Researcher: The target is an S-protein homolog from Lupinus: MTTVYYIALFLVLACTFSNTINAAPGEVKIGLQTIIPTTGLVHFSCDSGGRFDLNRNEVHDWTVPSDKIEHCFAVWNQTSCYFNAYDDSDKGHFAVHWIVEEVAFYRSQDDLLNWELRAQWGG

The starting antibody Fv, numbered sequentially along each chain, is: VH: QVQLVQSGAEVKKPGSSVKVSCKASGGTDIFYLISWVRQAPGQGLEWMGGIYPIFGLANYAQKFQGRVTITADESTSTAYMELSSLRSEDTAVYYCARSDPEKMAMDFWGQGTLVTVSS VL: DIVMTQSPDSLAVSLGERATINCKSSQSLLNIVKGISFLAWYQQKPGQPPKLLIYWADTLESGVPDRFSGSGSGTDFTLTISSLQAEDVAVYYCQQFYKLPYTFGQGTKVEIK

A model of the two together, with the target as the first chain:
Amino acid sequence: MTTVYYIALFLVLACTFSNTINAAPGEVKIGLQTIIPTTGLVHFSCDSGGRFDLNRNEVHDWTVPSDKIEHCFAVWNQTSCYFNAYDDSDKGHFAVHWIVEEVAFYRSQDDLLNWELRAQWGG
Amino acid sequence: QVQLVQSGAEVKKPGSSVKVSCKASGGTDIFYLISWVRQAPGQGLEWMGGIYPIFGLANYAQKFQGRVTITADESTSTAYMELSSLRSEDTAVYYCARSDPEKMAMDFWGQGTLVTVSS
Amino acid sequence: DIVMTQSPDSLAVSLGERATINCKSSQSLLNIVKGISFLAWYQQKPGQPPKLLIYWADTLESGVPDRFSGSGSGTDFTLTISSLQAEDVAVYYCQQFYKLPYTFGQGTKVEIK
Repeated sequence: MTTVYYIALFLVLACTFSNTINAAPGEVKIGLQTIIPTTGLVHFSCDSGGRFDLNRNEVHDWTVPSDKIEHCFAVWNQTSCYFNAYDDSDKGHFAVHWIVEEVAFYRSQDDLLNWELRAQWGG
Repeated sequence: QVQLVQSGAEVKKPGSSVKVSCKASGGTDIFYLISWVRQAPGQGLEWMGGIYPIFGLANYAQKFQGRVTITADESTSTAYMELSSLRSEDTAVYYCARSDPEKMAMDFWGQGTLVTVSS
Repeated sequence: DIVMTQSPDSLAVSLGERATINCKSSQSLLNIVKGISFLAWYQQKPGQPPKLLIYWADTLESGVPDRFSGSGSGTDFTLTISSLQAEDVAVYYCQQFYKLPYTFGQGTKVEIK
């Protein structure tokens, strides 16, 4: 179950970030994708990223100042999640990648190969 | 400081509708969830529904589905609750309350609006 | 819906003594990643709106006296008033914020014995 999910995660992210543009000095690139298997929008509001809605497998890319925390709020399926899309744990990295699935939010820094569980629906 | 100011008390006949307003001001006027909670005389608190104004998304407790409509106008920082087909058991104080996006608990409450339904 | 059940329904406590209110949810309120249970406690005095006391099961809201404390995780939660004061006479409610609809407990009336 988890292994199959990670394989699908890697394949979709590799396709969506193939055209990554380097951020300017003092900025960090954030990419966020949902892979929730059910239909329906996931609604996001982020400090710099603004408001955006994602369908299954859609990606949103934006840049943030490297000296500010990027607070985000997400709503889906009668639940929500408050999370930091960029924070002090990301300092020194040029990109932060997020995958949002039906239980949890995973983050990778720079390389799309190392994923950490960073947030969970519920709240 | 965030303040929630509700519209005044109302007396209604059975079968009619009521629309209560809740205006947020002070601090940041952005709010992530505005809930409506009612309390019948001598009874406990009952969550009716809420809205995420930044997304325009409303959710209702099943008991009120079909009779309640919750809306928001982000430009005026005002939420509205409309309850239709009023019955005498709808006599209650109706509160609006704001949830902080991180705490999620209702940290600011309006003063309450008494709605009396009588013939 | 997540059902919230408080006990007792009413409680009489002598001034200066400890008051303990229990709240149980029909399912876990624990966000495992954050290590936070999405449970809040409110105080309501007659003719007033509810006032937030505790959020995240154990975190005291700003301006609330430190004689109030919350404990518990998952499904079982406790509100404690370490030394009851006259102004603490009220009805106390728990509420879950894990999943919509955000349901309340039935309330616990605290009185002076």

Modeller: Every structure and binding outcome here is computed by a prediction model, not measured.

Researcher: What does heavy-chain I54T + light-chain K34I do in the first round?

Modeller: Predicted binding is far weaker, so the starting design stays. Heavy-chain I54 in CDR-H2 lies against target R51 and hydrogen-bonds to it through its backbone, while light-chain K34 in CDR-L1 bonds to the backbone of target Y82. Isoleucine's side chain cannot donate a hydrogen bond, but the mutant cannot be placed reliably, leaving the cause uncertain.

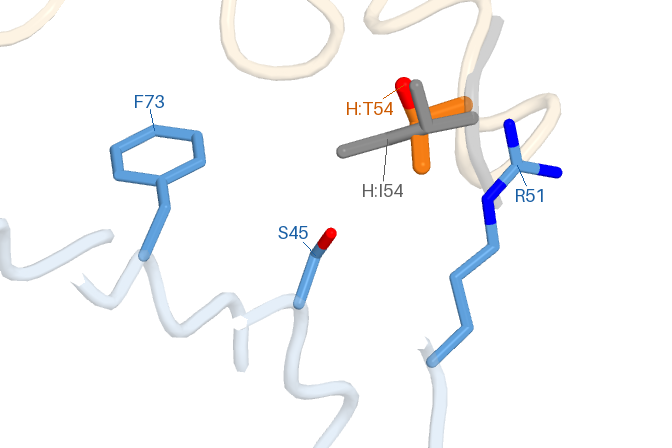
Heavy-chain I54T beside target S45, R51 and F73, with the old side chain gray, the new one orange and target residues blue. Throughout, dashed lines are the polar contacts of just the one model drawn; the text follows the consensus of the predictions, so the two can differ.

Researcher: And light-chain N31D + Y102W?

Modeller: It outperforms the start in silico and becomes the best design so far. In CDR-L1, D31 keeps contact with target Q120 but loses asparagine's hydrogen bonds to the target backbone at Q120 and G122. In CDR-L3, W102 only grazes the target, as tyrosine does. The benefit may be indirect, since heavy-chain Y32 gains a hydrogen bond to target S80 and contact with Y82.

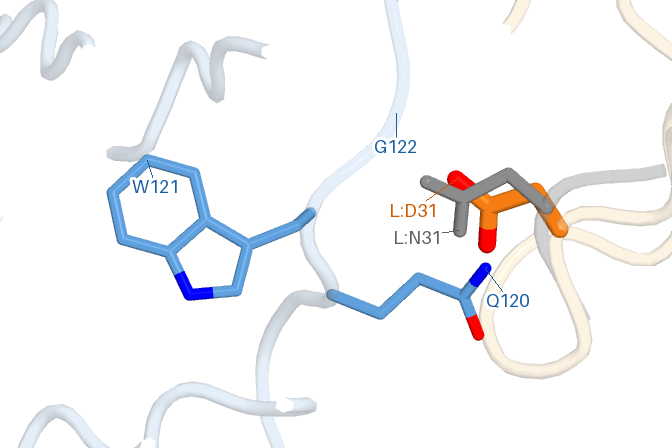
Light-chain N31D beside target Q120, W121 and G122.

Researcher: How does heavy-chain I54W + F55Y fare?

Modeller: It underperforms by a wide margin in silico and is dropped. Before mutation, these CDR-H2 residues together cover target H43, F44, S45, R51, F73 and V75. Enlarging both may crowd that strand surface, though there is no dependable model of the mutant complex to confirm it.

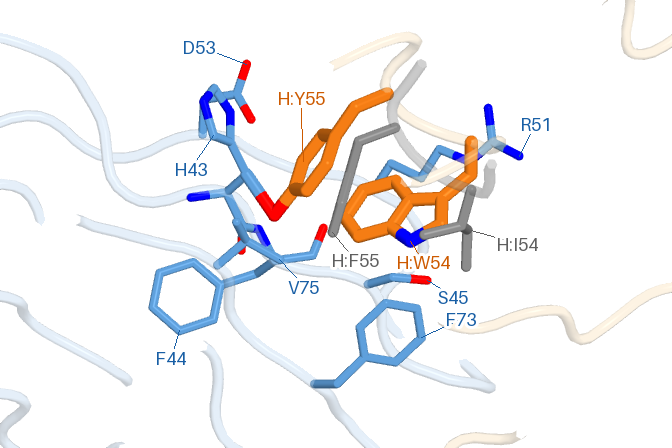
Heavy-chain I54W + F55Y near target H43, F44, S45, R51, F73 and V75.

Researcher: What about heavy-chain F55W + light-chain K99T?

Modeller: Predicted binding is weaker, so neither is kept. Tryptophan covers much the same patch as phenylalanine but misses target R51. In CDR-L3, the shorter threonine only skims target Q78, against which lysine rests. Either loss could matter.

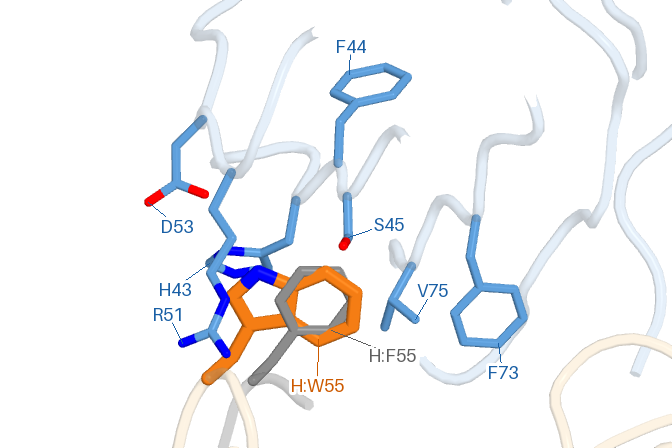
Heavy-chain F55W near target H43, F44, S45, R51, F73 and V75.

Researcher: What happens with heavy-chain Y32D + L57F?

Modeller: This pair underperforms in silico and is set aside. Y32 in CDR-H1 touches target F73 and Y82 and hydrogen-bonds to S80 and the G123 backbone, whereas aspartate makes no lasting contact. In CDR-H2, position 57 shifts from target H43 to V75. Losing the tyrosine's contacts is a plausible cost, but it is not isolated.

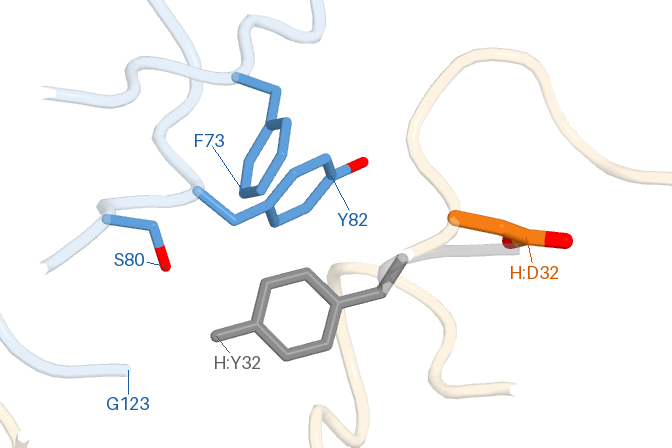
Heavy-chain Y32D with target F73, S80, Y82 and G123.

Researcher: And light-chain F38W + K99R?

Modeller: Predicted binding is much stronger, and both join the best design so far. W38 in CDR-L1 lies against target G122 and G123, as phenylalanine does; its broader ring may cover the exposed glycine backbone better. R99 trades lysine's contact with target Q78 for glancing contacts along N77 to T79. Elsewhere, heavy-chain E74 forms a salt bridge with target R51. Neither mutation can take sole credit.

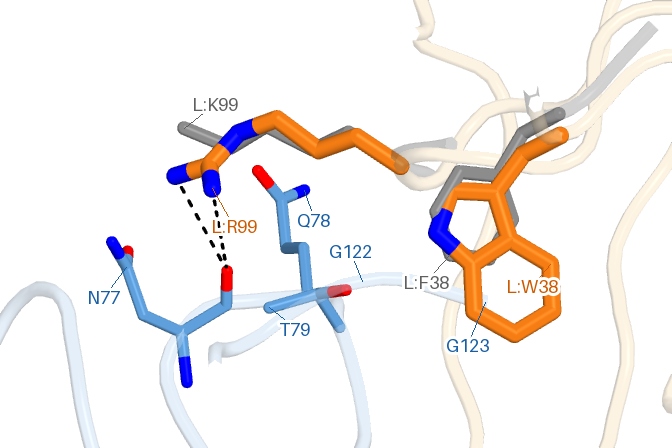
Light-chain F38W + K99R with target N77, Q78, T79, G122 and G123.

Researcher: How about heavy-chain P101F + light-chain L30Y?

Modeller: In silico it underperforms, so both are discarded. P101 in CDR-H3 meets target F73 and Y82, but phenylalanine keeps only Y82. Light-chain position 30 stays at the fringe of target Q120, while nearby light-chain I32 loses its backbone bond to that residue. Proline's compact, rigid ring may fit the aromatic patch better.

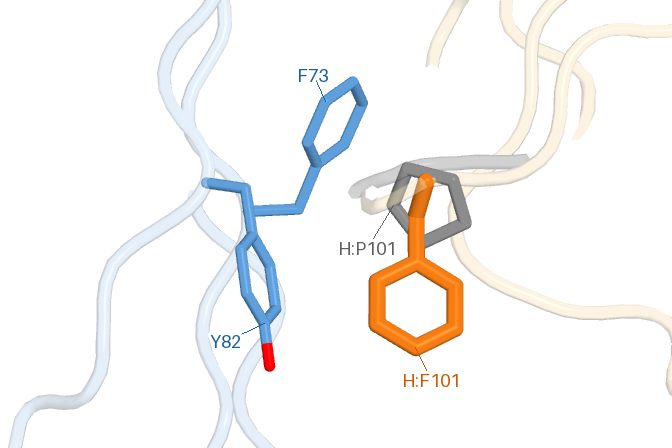
Heavy-chain P101F beside target F73 and Y82.

Researcher: What does heavy-chain E102M + light-chain V33E give?

Modeller: Weaker predicted binding, so the best design so far stands. Heavy-chain position 102 touches target Y82 either way. V33 in CDR-L1 sits along target L117, R118, A119 and Q120, while glutamate reaches only L117 and A119. A charge probably suits those nonpolar neighbours poorly.

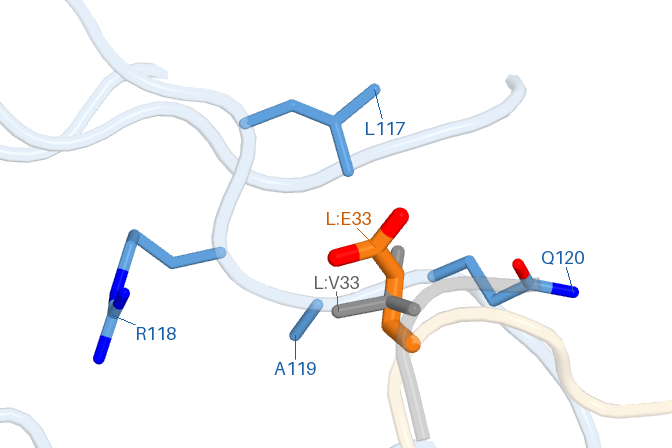
Light-chain V33E along target L117, R118, A119 and Q120.

Researcher: And heavy-chain F31K + light-chain Y98D?

Modeller: That outperforms the best design so far in silico and replaces it. Heavy-chain position 31 has no consistent target contact before or after. D98 in CDR-L3 loses tyrosine's contact with target G122 but retains its backbone hydrogen bonds to T79 and G123. Light-chain R99 settles against target T79, and the heavy-chain E74 salt bridge disappears. These contacts do not clearly explain the gain.

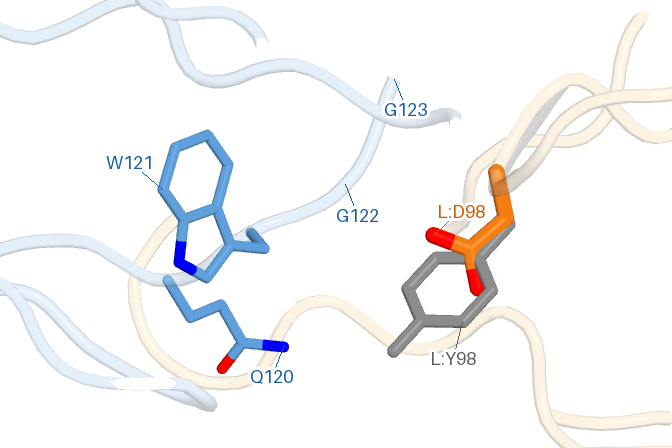
Light-chain Y98D near target Q120, W121, G122 and G123.

Researcher: What comes of heavy-chain Y52F + light-chain L30P?

Modeller: Predicted binding is far weaker, and neither carries forward. Without its hydroxyl, the CDR-H2 ring still meets target F73 and V75 and adds S80, while light-chain position 30 remains peripheral. However, light-chain D98 and R99 lose their hold on target T79. The missing hydroxyl or proline's constraint on CDR-L1 could be responsible.

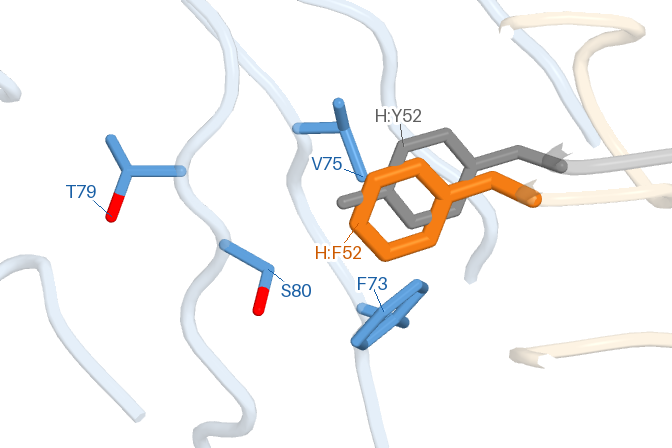
Heavy-chain Y52F with target F73, V75, T79 and S80.

Researcher: How does heavy-chain Y32D + light-chain I32V compare?

Modeller: Predicted binding is essentially unchanged, so the best design so far stays. Aspartate gives up contact with target F73, and valine lacks isoleucine's backbone bond to target Q120. A new salt bridge from heavy-chain K31 to target D47 may compensate. Heavy-chain Y32 also has less to lose here than in the earlier Y32D round.

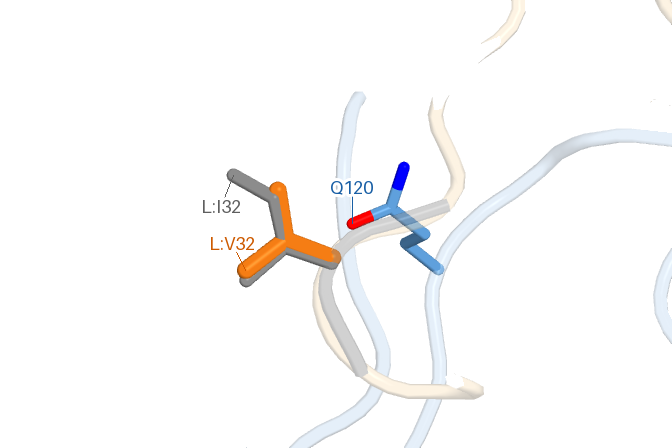
Light-chain I32V beside target Q120.

Researcher: What about heavy-chain L57Y + light-chain D31F?

Modeller: It underperforms heavily in silico and is dropped. Heavy-chain position 57 leaves target H43 for V75 and a hydrogen bond to the Q78 backbone. Light-chain F31 still touches target Q120, but light-chain K34 and D98 lose their bonds to target Y82 and T79, respectively. The bulkier rings may displace the antibody.

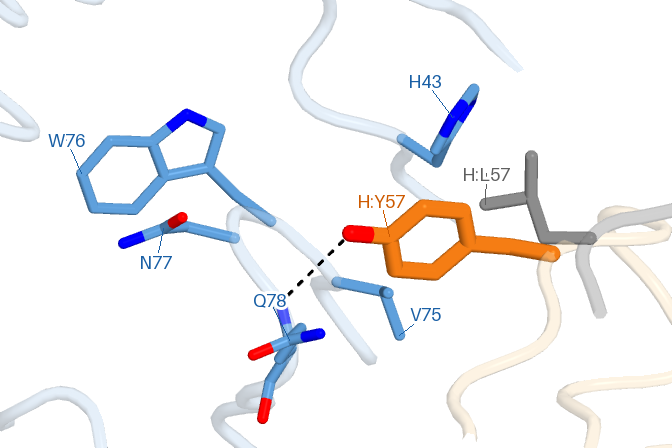
Heavy-chain L57Y with target H43, V75, W76, N77 and Q78.

Researcher: And heavy-chain Y52F + light-chain D98Q?

Modeller: Much weaker predicted binding rules this pair out. Heavy-chain F52 still meets target F73 and V75, and light-chain Q98 keeps the backbone bonds to target T79 and G123. Only light-chain R99's contact with target T79 goes, which hardly explains the drop. Both Y52F rounds fare badly, suggesting that the hydroxyl matters, though neither tests it alone.

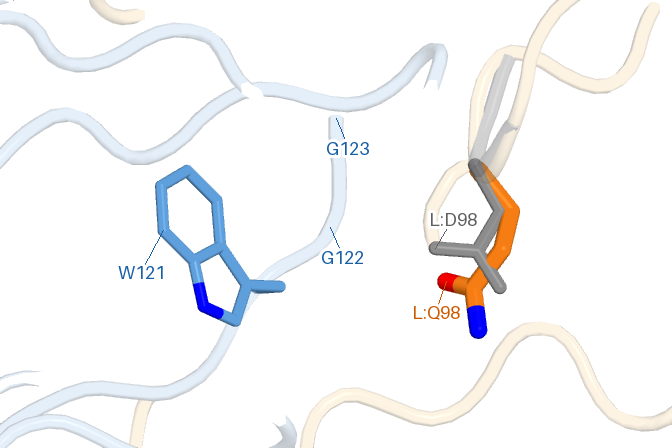
Light-chain D98Q near target W121, G122 and G123.

Researcher: What does heavy-chain Y32I + light-chain F97W do?

Modeller: It underperforms in silico and is not kept. In CDR-L3, W97 turns a marginal contact with target G123 into a hydrogen bond between backbones, and light-chain W38 bonds to the target G122 backbone. Yet heavy-chain positions 32 and 104 both lose target F73, which may outweigh the new bonds.

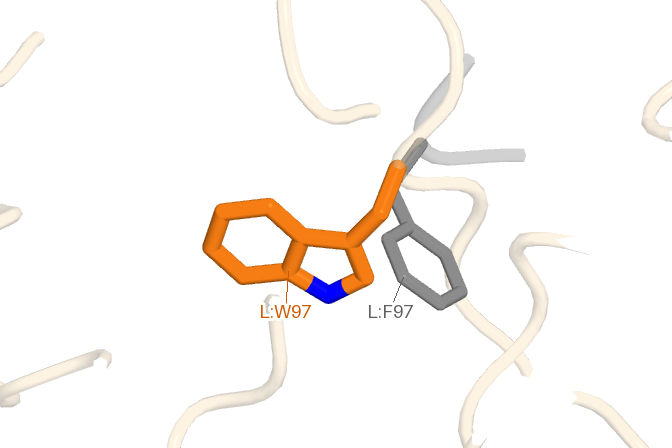
Light-chain F97W, with no target residue close enough to be drawn.

Researcher: Which design is best overall?

Modeller: The one carrying heavy-chain F31K and light-chain N31D + F38W + Y98D + K99R + Y102W. Its predicted binding is far stronger than the starting design's, and its interface is modelled with confidence.

Its sequence is: VH: QVQLVQSGAEVKKPGSSVKVSCKASGGTDIKYLISWVRQAPGQGLEWMGGIYPIFGLANYAQKFQGRVTITADESTSTAYMELSSLRSEDTAVYYCARSDPEKMAMDFWGQGTLVTVSS VL: DIVMTQSPDSLAVSLGERATINCKSSQSLLDIVKGISWLAWYQQKPGQPPKLLIYWADTLESGVPDRFSGSGSGTDFTLTISSLQAEDVAVYYCQQFDRLPWTFGQGTKVEIK

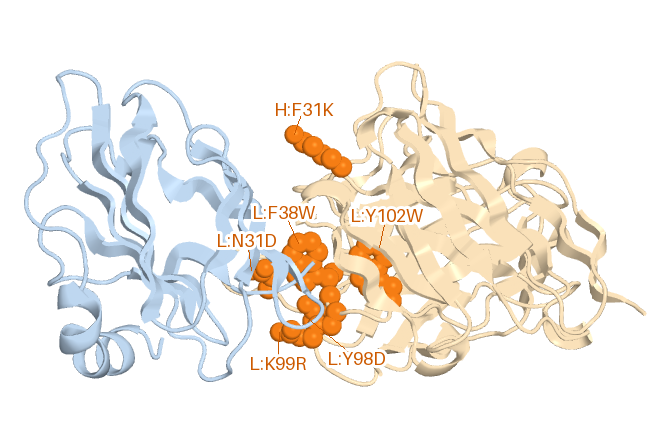
The final complex, with the target pale blue, the binder pale orange and side chains that differ from the start as orange spheres.

Researcher: So what does this target want from a binder?

Modeller: The predictions favor nonpolar and aromatic cover over the target strands bearing H43, F73, V75 and Y82, supplied by heavy-chain Y52, I54, F55, L57, P101 and M104. Along the target's C-terminal stretch, they favor a small hydrophobic side chain at light-chain 33 and a broad aromatic ring at light-chain 38. Light-chain K34 bonds to the target Y82 backbone, while light-chain I32, D98 and L100 use their own backbones to hold target Q120, T79, G123 and Q78. Aspartate at light-chain 31 and 98 and arginine at 99 all belong to favored pairs.

The predictions disfavor pairs that enlarge heavy-chain 54, 55, 57 or 101, remove the heavy-chain Y52 hydroxyl, or put a negative charge at light-chain 33. Because every mutation comes with a partner, each single-position preference remains an inference.